A nanobody against V-type ATP synthase subunit F

The target was subunit F of a bacterial V-type ATP synthase, and the binder was a nanobody, numbered here sequentially along its chain.

Target sequence: MKSMRIVGILDKYTAEVYKFLGVEVYTCDVSQNLSDFVISKLNELKDRKEVFSVIISKNISSLIKKELRDFILSHQRPFVVEVDPVFDIDKYEDYETMIKKIVSETIGIKL

Starting nanobody: QVQLQESGGGSVQPGGSLTLSCAASGYSSDIHTTGWFRQAPGKENEGVAAIDIDDGTTTYADSVKGRFTISRDNAKDTVYLRMNSLKPEDTAIYYCASTVIRPSRRGVKLYWGQGTQVTVSS

Modelled complex:
Amino acid sequence: MKSMRIVGILDKYTAEVYKFLGVEVYTCDVSQNLSDFVISKLNELKDRKEVFSVIISKNISSLIKKELRDFILSHQRPFVVEVDPVFDIDKYEDYETMIKKIVSETIGIKL
Amino acid sequence: QVQLQESGGGSVQPGGSLTLSCAASGYSSDIHTTGWFRQAPGKENEGVAAIDIDDGTTTYADSVKGRFTISRDNAKDTVYLRMNSLKPEDTAIYYCASTVIRPSRRGVKLYWGQGTQVTVSS
Repeated sequence: MKSMRIVGILDKYTAEVYKFLGVEVYTCDVSQNLSDFVISKLNELKDRKEVFSVIISKNISSLIKKELRDFILSHQRPFVVEVDPVFDIDKYEDYETMIKKIVSETIGIKL
Repeated sequence: QVQLQESGGGSVQPGGSLTLSCAASGYSSDIHTTGWFRQAPGKENEGVAAIDIDDGTTTYADSVKGRFTISRDNAKDTVYLRMNSLKPEDTAIYYCASTVIRPSRRGVKLYWGQGTQVTVSS
């Protein structure tokens, strides 16, 4: 029995990979109201005593930094850990550049 | 950290067989599950087969059930994918991937190999 369960809140491609490898996942789409979805799931998961930590892909967490920080500061559990997203494998070398561009355009801060 | 190396790819005729290997090095004793994924030109990545390193539980995509067998040799830190009755639609780059779970770190990390080409054509 695994008494310390790890659950993912991940983008579509990352979720499909982790799910195939046996991790419980919830899929995010950036076209959703992202912060409400993620925080709602975190609130659900905090009430599951077996859930010890939640992994969130960085392409999601980077878009909701304030809301995520507010949740983390208000709750002792679950632990929130960031993971690198899985992009289309033939495009993996462009990930860092793509994220920097999206963040710069969205929040206006050069990274 | 964990490094994964695929081998065994190549070209075969329909109906042929190949065996892929995924050798792990580094901190491979923390690997929880290893799996094979494939990507054909113009298609999305799909899972092919996976094996839990501790208990041997296997998972297969419906498209490969009965034709592919995943197995492990823990002494060599290697996972194998035996592919029989190969079809042209099995043509793809095959990648191995492993999850590492470290309870003291309270998370999971995903590692990928570099990929090996499998081509099935008449």

The target site included the helical residues V17, Y18, F20 and L21, the strand residues I6, S53, I55 and V81, and the loop residues K2, M4, F52, F79 and D88. All structures and binding outcomes below were computed, and none was measured. Each step was applied to the baseline, the best design up to that point.

The first step, T33S/I53L, left predicted affinity about the same. In CDR1, S33 lay against target L21 as threonine had and added a hydrogen bond to its backbone, with no evident net benefit. Position 53 in CDR2 had no stable contact either way. The starting design remained the baseline.

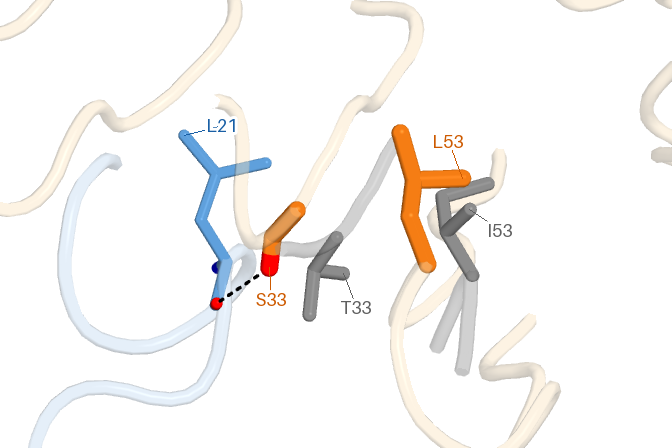
T33S/I53L near target L21, with old side chains in gray, new ones in orange and target residues in blue. The close-ups each come from a single predicted structure, whose polar contacts are dashed; some don't hold up in repeat predictions, and the text doesn't count them.

With A97L/L110E in CDR3, computed binding went down sharply. A97 had grazed target L21, and L110 had rested on target Y18. The variant could not be placed reliably, so any cause is uncertain, but burying a carboxylate where leucine met an aromatic ring would probably be costly.

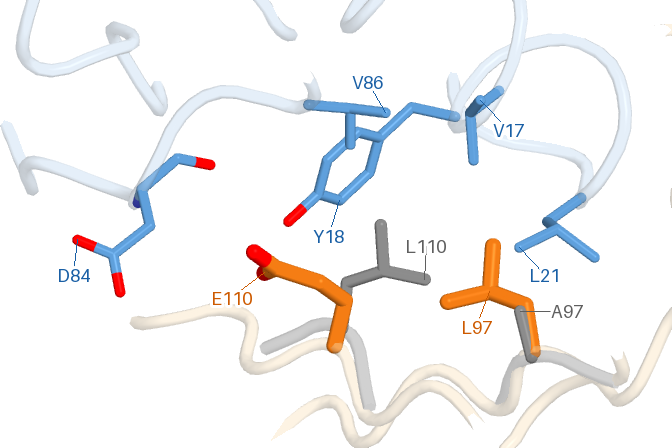
L110E and A97L laid onto the earlier pose, with target V17, Y18, L21, D84 and V86.

G35Y/V108S underperformed by a wide margin in silico. G35 in CDR1 had only brushed target L21, while V108 in CDR3 sat among target I6, Y18 and I55. No dependable pose emerged. Serine may have given up that hydrophobic fit, or tyrosine may have crowded the space left by glycine.

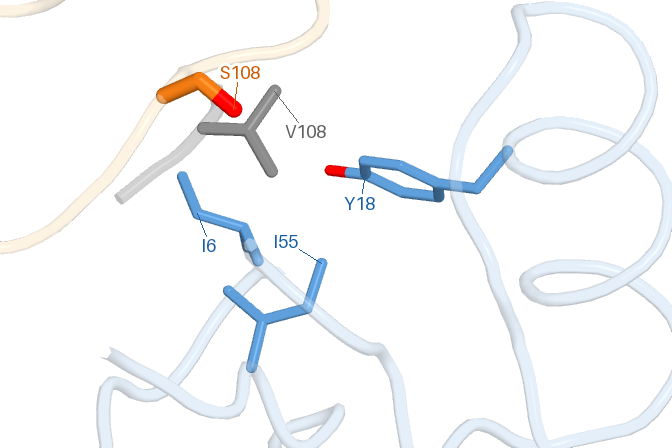
V108S laid onto the earlier pose, with target I6, Y18 and I55.

The predicted effect of A97S/L110H was strongly negative, again without a trustworthy pose. Both replacements put polar groups where nonpolar side chains had faced target L21 and Y18, which plausibly suited this greasy surface poorly.

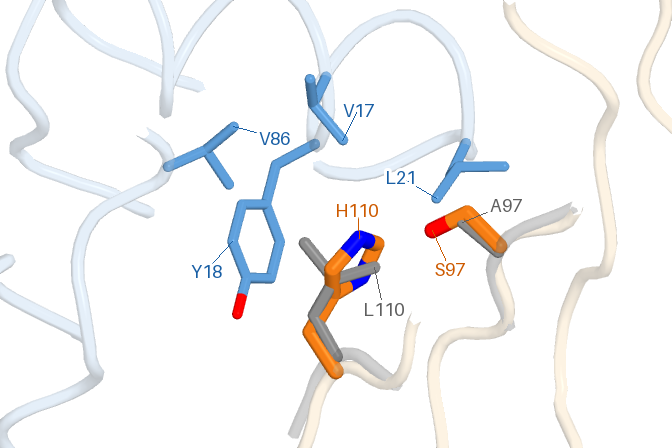
L110H and A97S laid onto the earlier pose, with target V17, Y18, L21 and V86.

For A97L/I101L, predicted affinity decreased greatly. L97 skimmed target V17 instead of L21, and L101 in CDR3 still met target I6. The nanobody shifted, bringing its T99 onto target Y18 but breaking the hydrogen bond from framework Q39 to target D88. These changes do not clearly explain so large a drop.

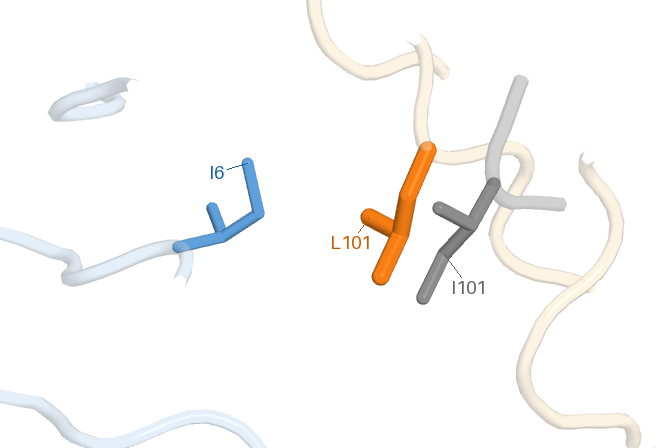
I101L beside target I6.

T99F/R106M, both in CDR3, made little difference to computed binding. In a shifted pose, F99 reached target I6, Y18 and V23, whereas threonine had touched L21. M106 kept target F79 but lost arginine's contact with F52 and its backbone hydrogen bond to S53. Gains and losses may have cancelled, and the baseline stood.

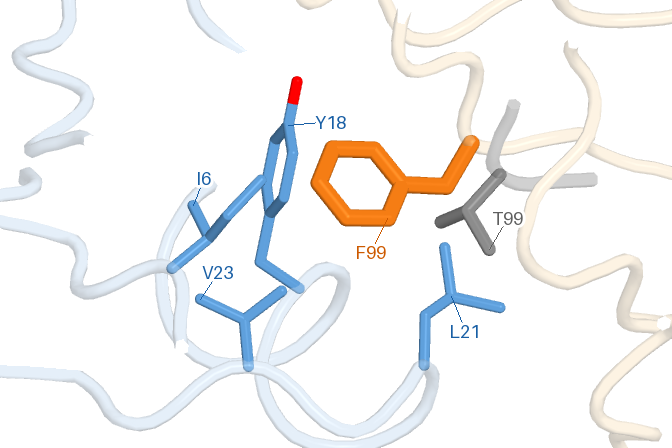
T99F with target I6, Y18, L21 and V23.

A50S/L110F underperformed in silico. S50 in CDR2 still lay against target F20, and F110 extended from target Y18 to L21, V23 and I55. The pose moved, however, and the nanobody's V108 traded target I55 for F52. The larger ring may have won its contacts at its neighbor's expense.

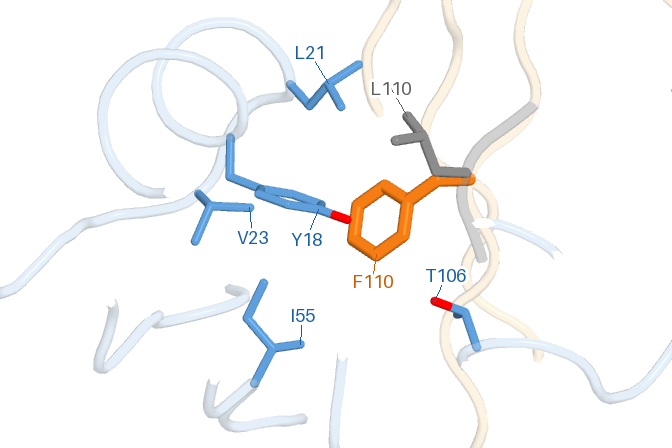
L110F, with the old binder laid onto the new pose, beside target Y18, L21, V23, I55 and T106.

With D52E/R106N, predicted affinity increased, and this became the baseline. Position 52 in CDR2 had no lasting contact before or after. N106 gave up arginine's contacts with target F52, S53 and F79 and only grazed V81. The nanobody resettled, placing P103 on target F52 and W112 on target Y92, while Q39 let go of target D88. Any benefit perhaps came from this repositioning, since neither new side chain explained it directly.

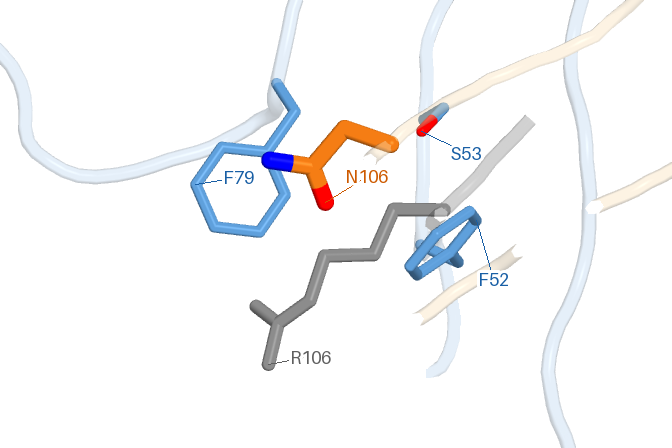
R106N with target F52, S53 and F79.

The predicted effect of T33S/T99I/S104R was positive, and all three were carried forward. S33 again hydrogen-bonded to the backbone of target L21, which the nanobody's A50 now also touched. I99 kept threonine's contacts with target Y18 and L21, while position 104 stayed clear of the target. Because T33S had brought no gain alongside I53L, the fully nonpolar isoleucine is a reasonable, unproven source of the improvement.

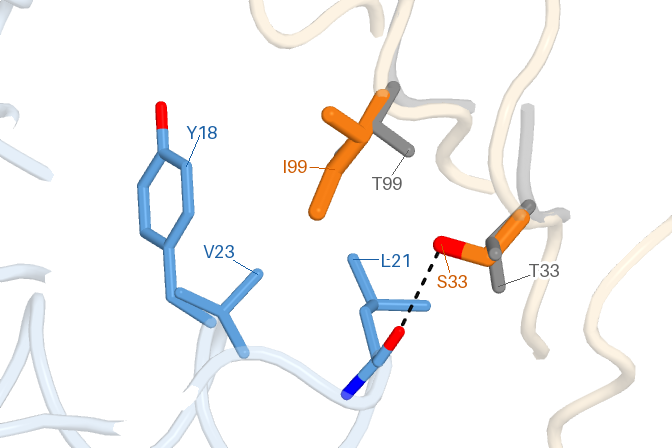
T99I and T33S with target Y18, L21 and V23.

Computed binding went up with S29G/H32Y in CDR1, making this the new baseline. Position 29 had no persistent contact. H32 had scarcely reached target L21, but Y32 lay on target I6 and hydrogen-bonded to its backbone, a pairing that suits a long ring tipped with a hydroxyl. The nanobody's E52 and D54 met target G22 and K2, respectively, and Q39 regained target D88, although framework N45 and W112 left target I89. Tyrosine seems the likelier contributor, but it was not tested alone.

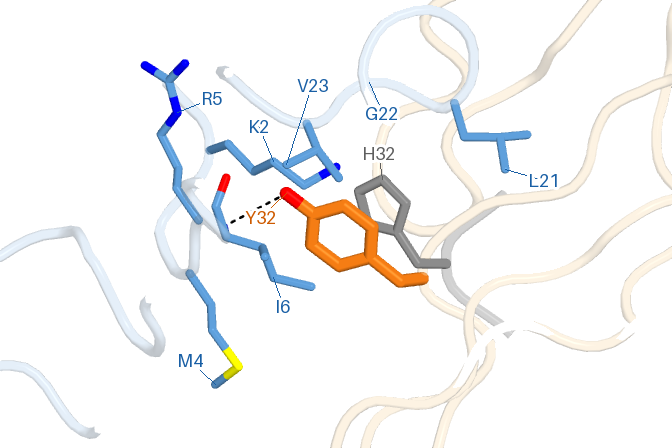
H32Y with target K2, M4, R5, I6, L21, G22 and V23.

S33T/V108Y caused a large decrease in predicted affinity. T33 preserved serine's contacts with target L21, hydrogen bond included. V108 had nestled among target I6, I55 and V81, whereas Y108 met I6 and S53. The framework recovered contact with target I89, but the Y32 and Q39 hydrogen bonds and the E52 contact with target G22 disappeared. The ring was probably too large for valine's niche.

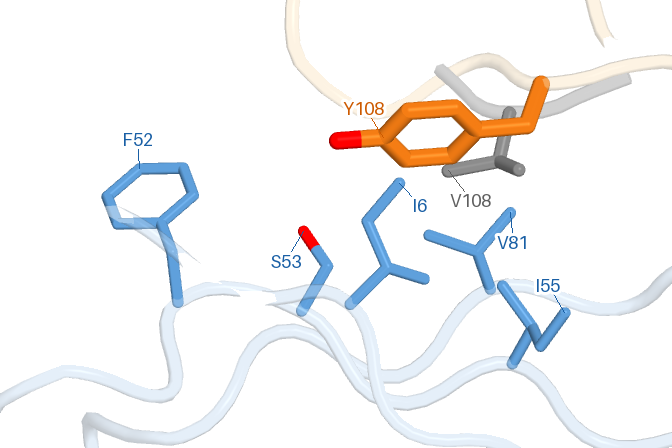
V108Y with target I6, F52, S53, I55 and V81.

E52Q/N106P/G107R performed about as well as the baseline in silico and was not kept. Q52 exchanged a salt bridge with target K2 and contact with G22 for a hydrogen bond to the L21 backbone. P106 added target F52 and V81 to asparagine's contact with F79, and R107, like glycine, just brushed F52. Q39 lost its bond to target D88. The trades appeared to balance.

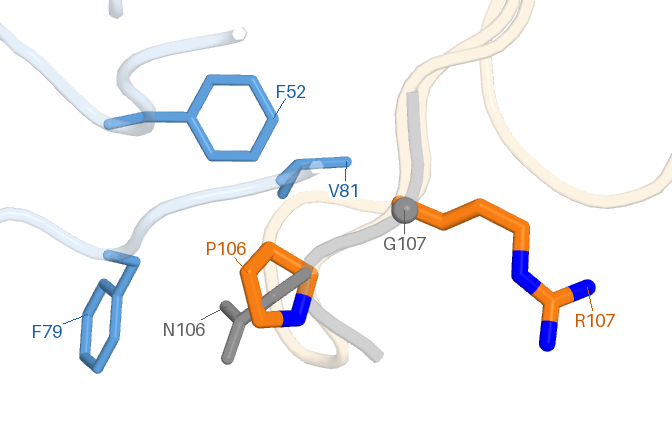
N106P and G107R with target F52, F79 and V81.

Computed binding fell steeply with A50M/V108F. M50 covered target F20 and L21 as alanine had. F108 behaved like the earlier tyrosine, keeping target I6 and reaching S53 but leaving I55 and V81, with the same losses at the nanobody's Y32, Q39 and E52. That repetition with a different partner replacement points to bulk at position 108.

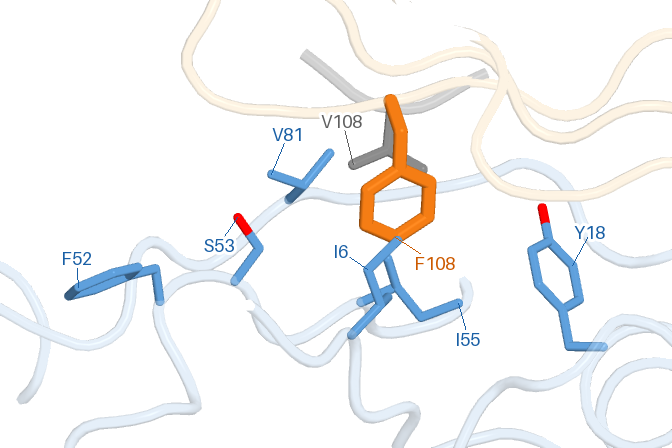
V108F with target I6, Y18, F52, S53, I55 and V81.

T59V/N106W/L110Y had a strongly negative predicted effect. V59 in CDR2 stayed on target F20, W106 stayed on F79, and Y110 added V86 to its contact with Y18. Elsewhere, the nanobody's A50, D54 and P103 lost target L21, K2 and M4, respectively. The larger rings may have disturbed the fit, though no single replacement could be blamed.

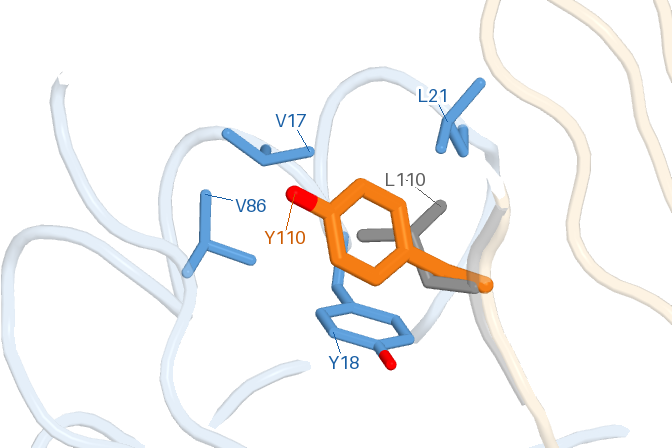
L110Y with target V17, Y18, L21 and V86.

Predicted affinity was essentially unchanged by P103R/N106F, so the baseline was retained. R103 met target M4 and F52 as proline had. F106 kept target F79 and added F52 and a backbone hydrogen bond to S53. Those gains were perhaps offset as the nanobody's Q39 and D54 lost contacts with target D88 and K2.

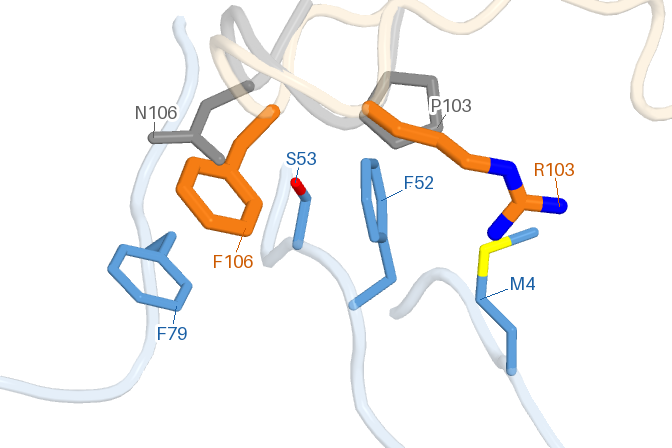
N106F and P103R with target M4, F52, S53 and F79.

Under I99F/I101L, computed binding went down. F99 kept target Y18 but swapped L21 for I6 and V23, and position 101 moved from target F52 to I6. The nanobody's Y32 switched its hydrogen bond from the target I6 backbone to that of G22. Its A50 and D54 lost contacts, while F37 and N45 gained target I89. Phenylalanine at 99 had been tolerated before Y32 was present, so competition around target I6 is a possible explanation.

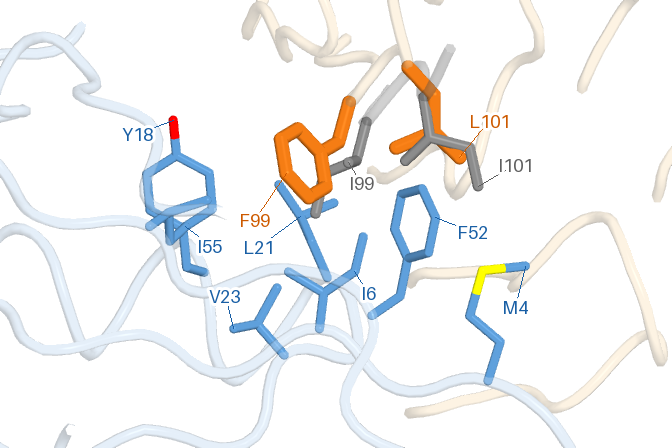
I99F and I101L with target M4, I6, Y18, L21, V23, F52 and I55.

The best design was the baseline reached with S29G/H32Y. It carried S29G/H32Y/T33S/D52E/T99I/S104R/R106N, had a confidently modelled interface, and far outperformed the starting nanobody in silico.

Final nanobody: QVQLQESGGGSVQPGGSLTLSCAASGYSGDIYSTGWFRQAPGKENEGVAAIEIDDGTTTYADSVKGRFTISRDNAKDTVYLRMNSLKPEDTAIYYCASIVIRPRRNGVKLYWGQGTQVTVSS

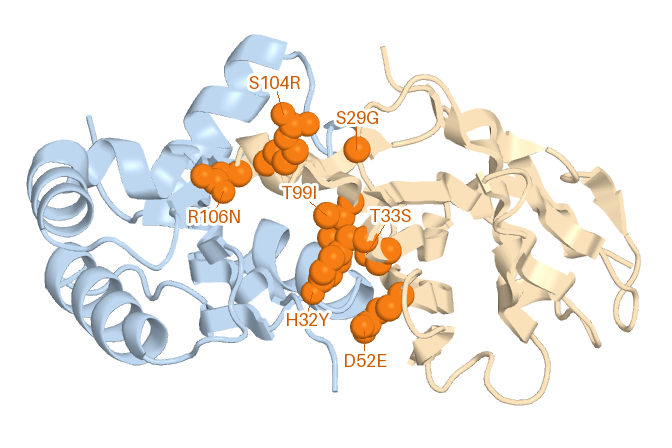
The whole final complex, with the target in pale blue, the binder in pale orange and side chains that differ from the start as orange spheres.

For this target, the predictions favor close nonpolar coverage of the V17, Y18, F20 and L21 helix, supplied by the nanobody's F37, A50, T59, I99, L110 and W112. They favor a compact hydrophobic side chain such as valine at binder position 108, against target I6, I55 and V81. Around this core, the best model used Y32 and S33 to hydrogen-bond to the target backbone at I6 and L21. Acidic E52 and D54 paired with target K2, and E44 with target K91. The Q39 bond to target D88 appeared dispensable, and binder position 106 accepted varied side chains.

The predictions argue against polar or aromatic replacements at binder positions 108 and 110, and for leaving A97 and I101 alone, although each was changed only in combination. Larger side chains that reached more of the target often came with lost contacts elsewhere, so the models favor preserving the fit of the whole interface over adding bulk at one spot.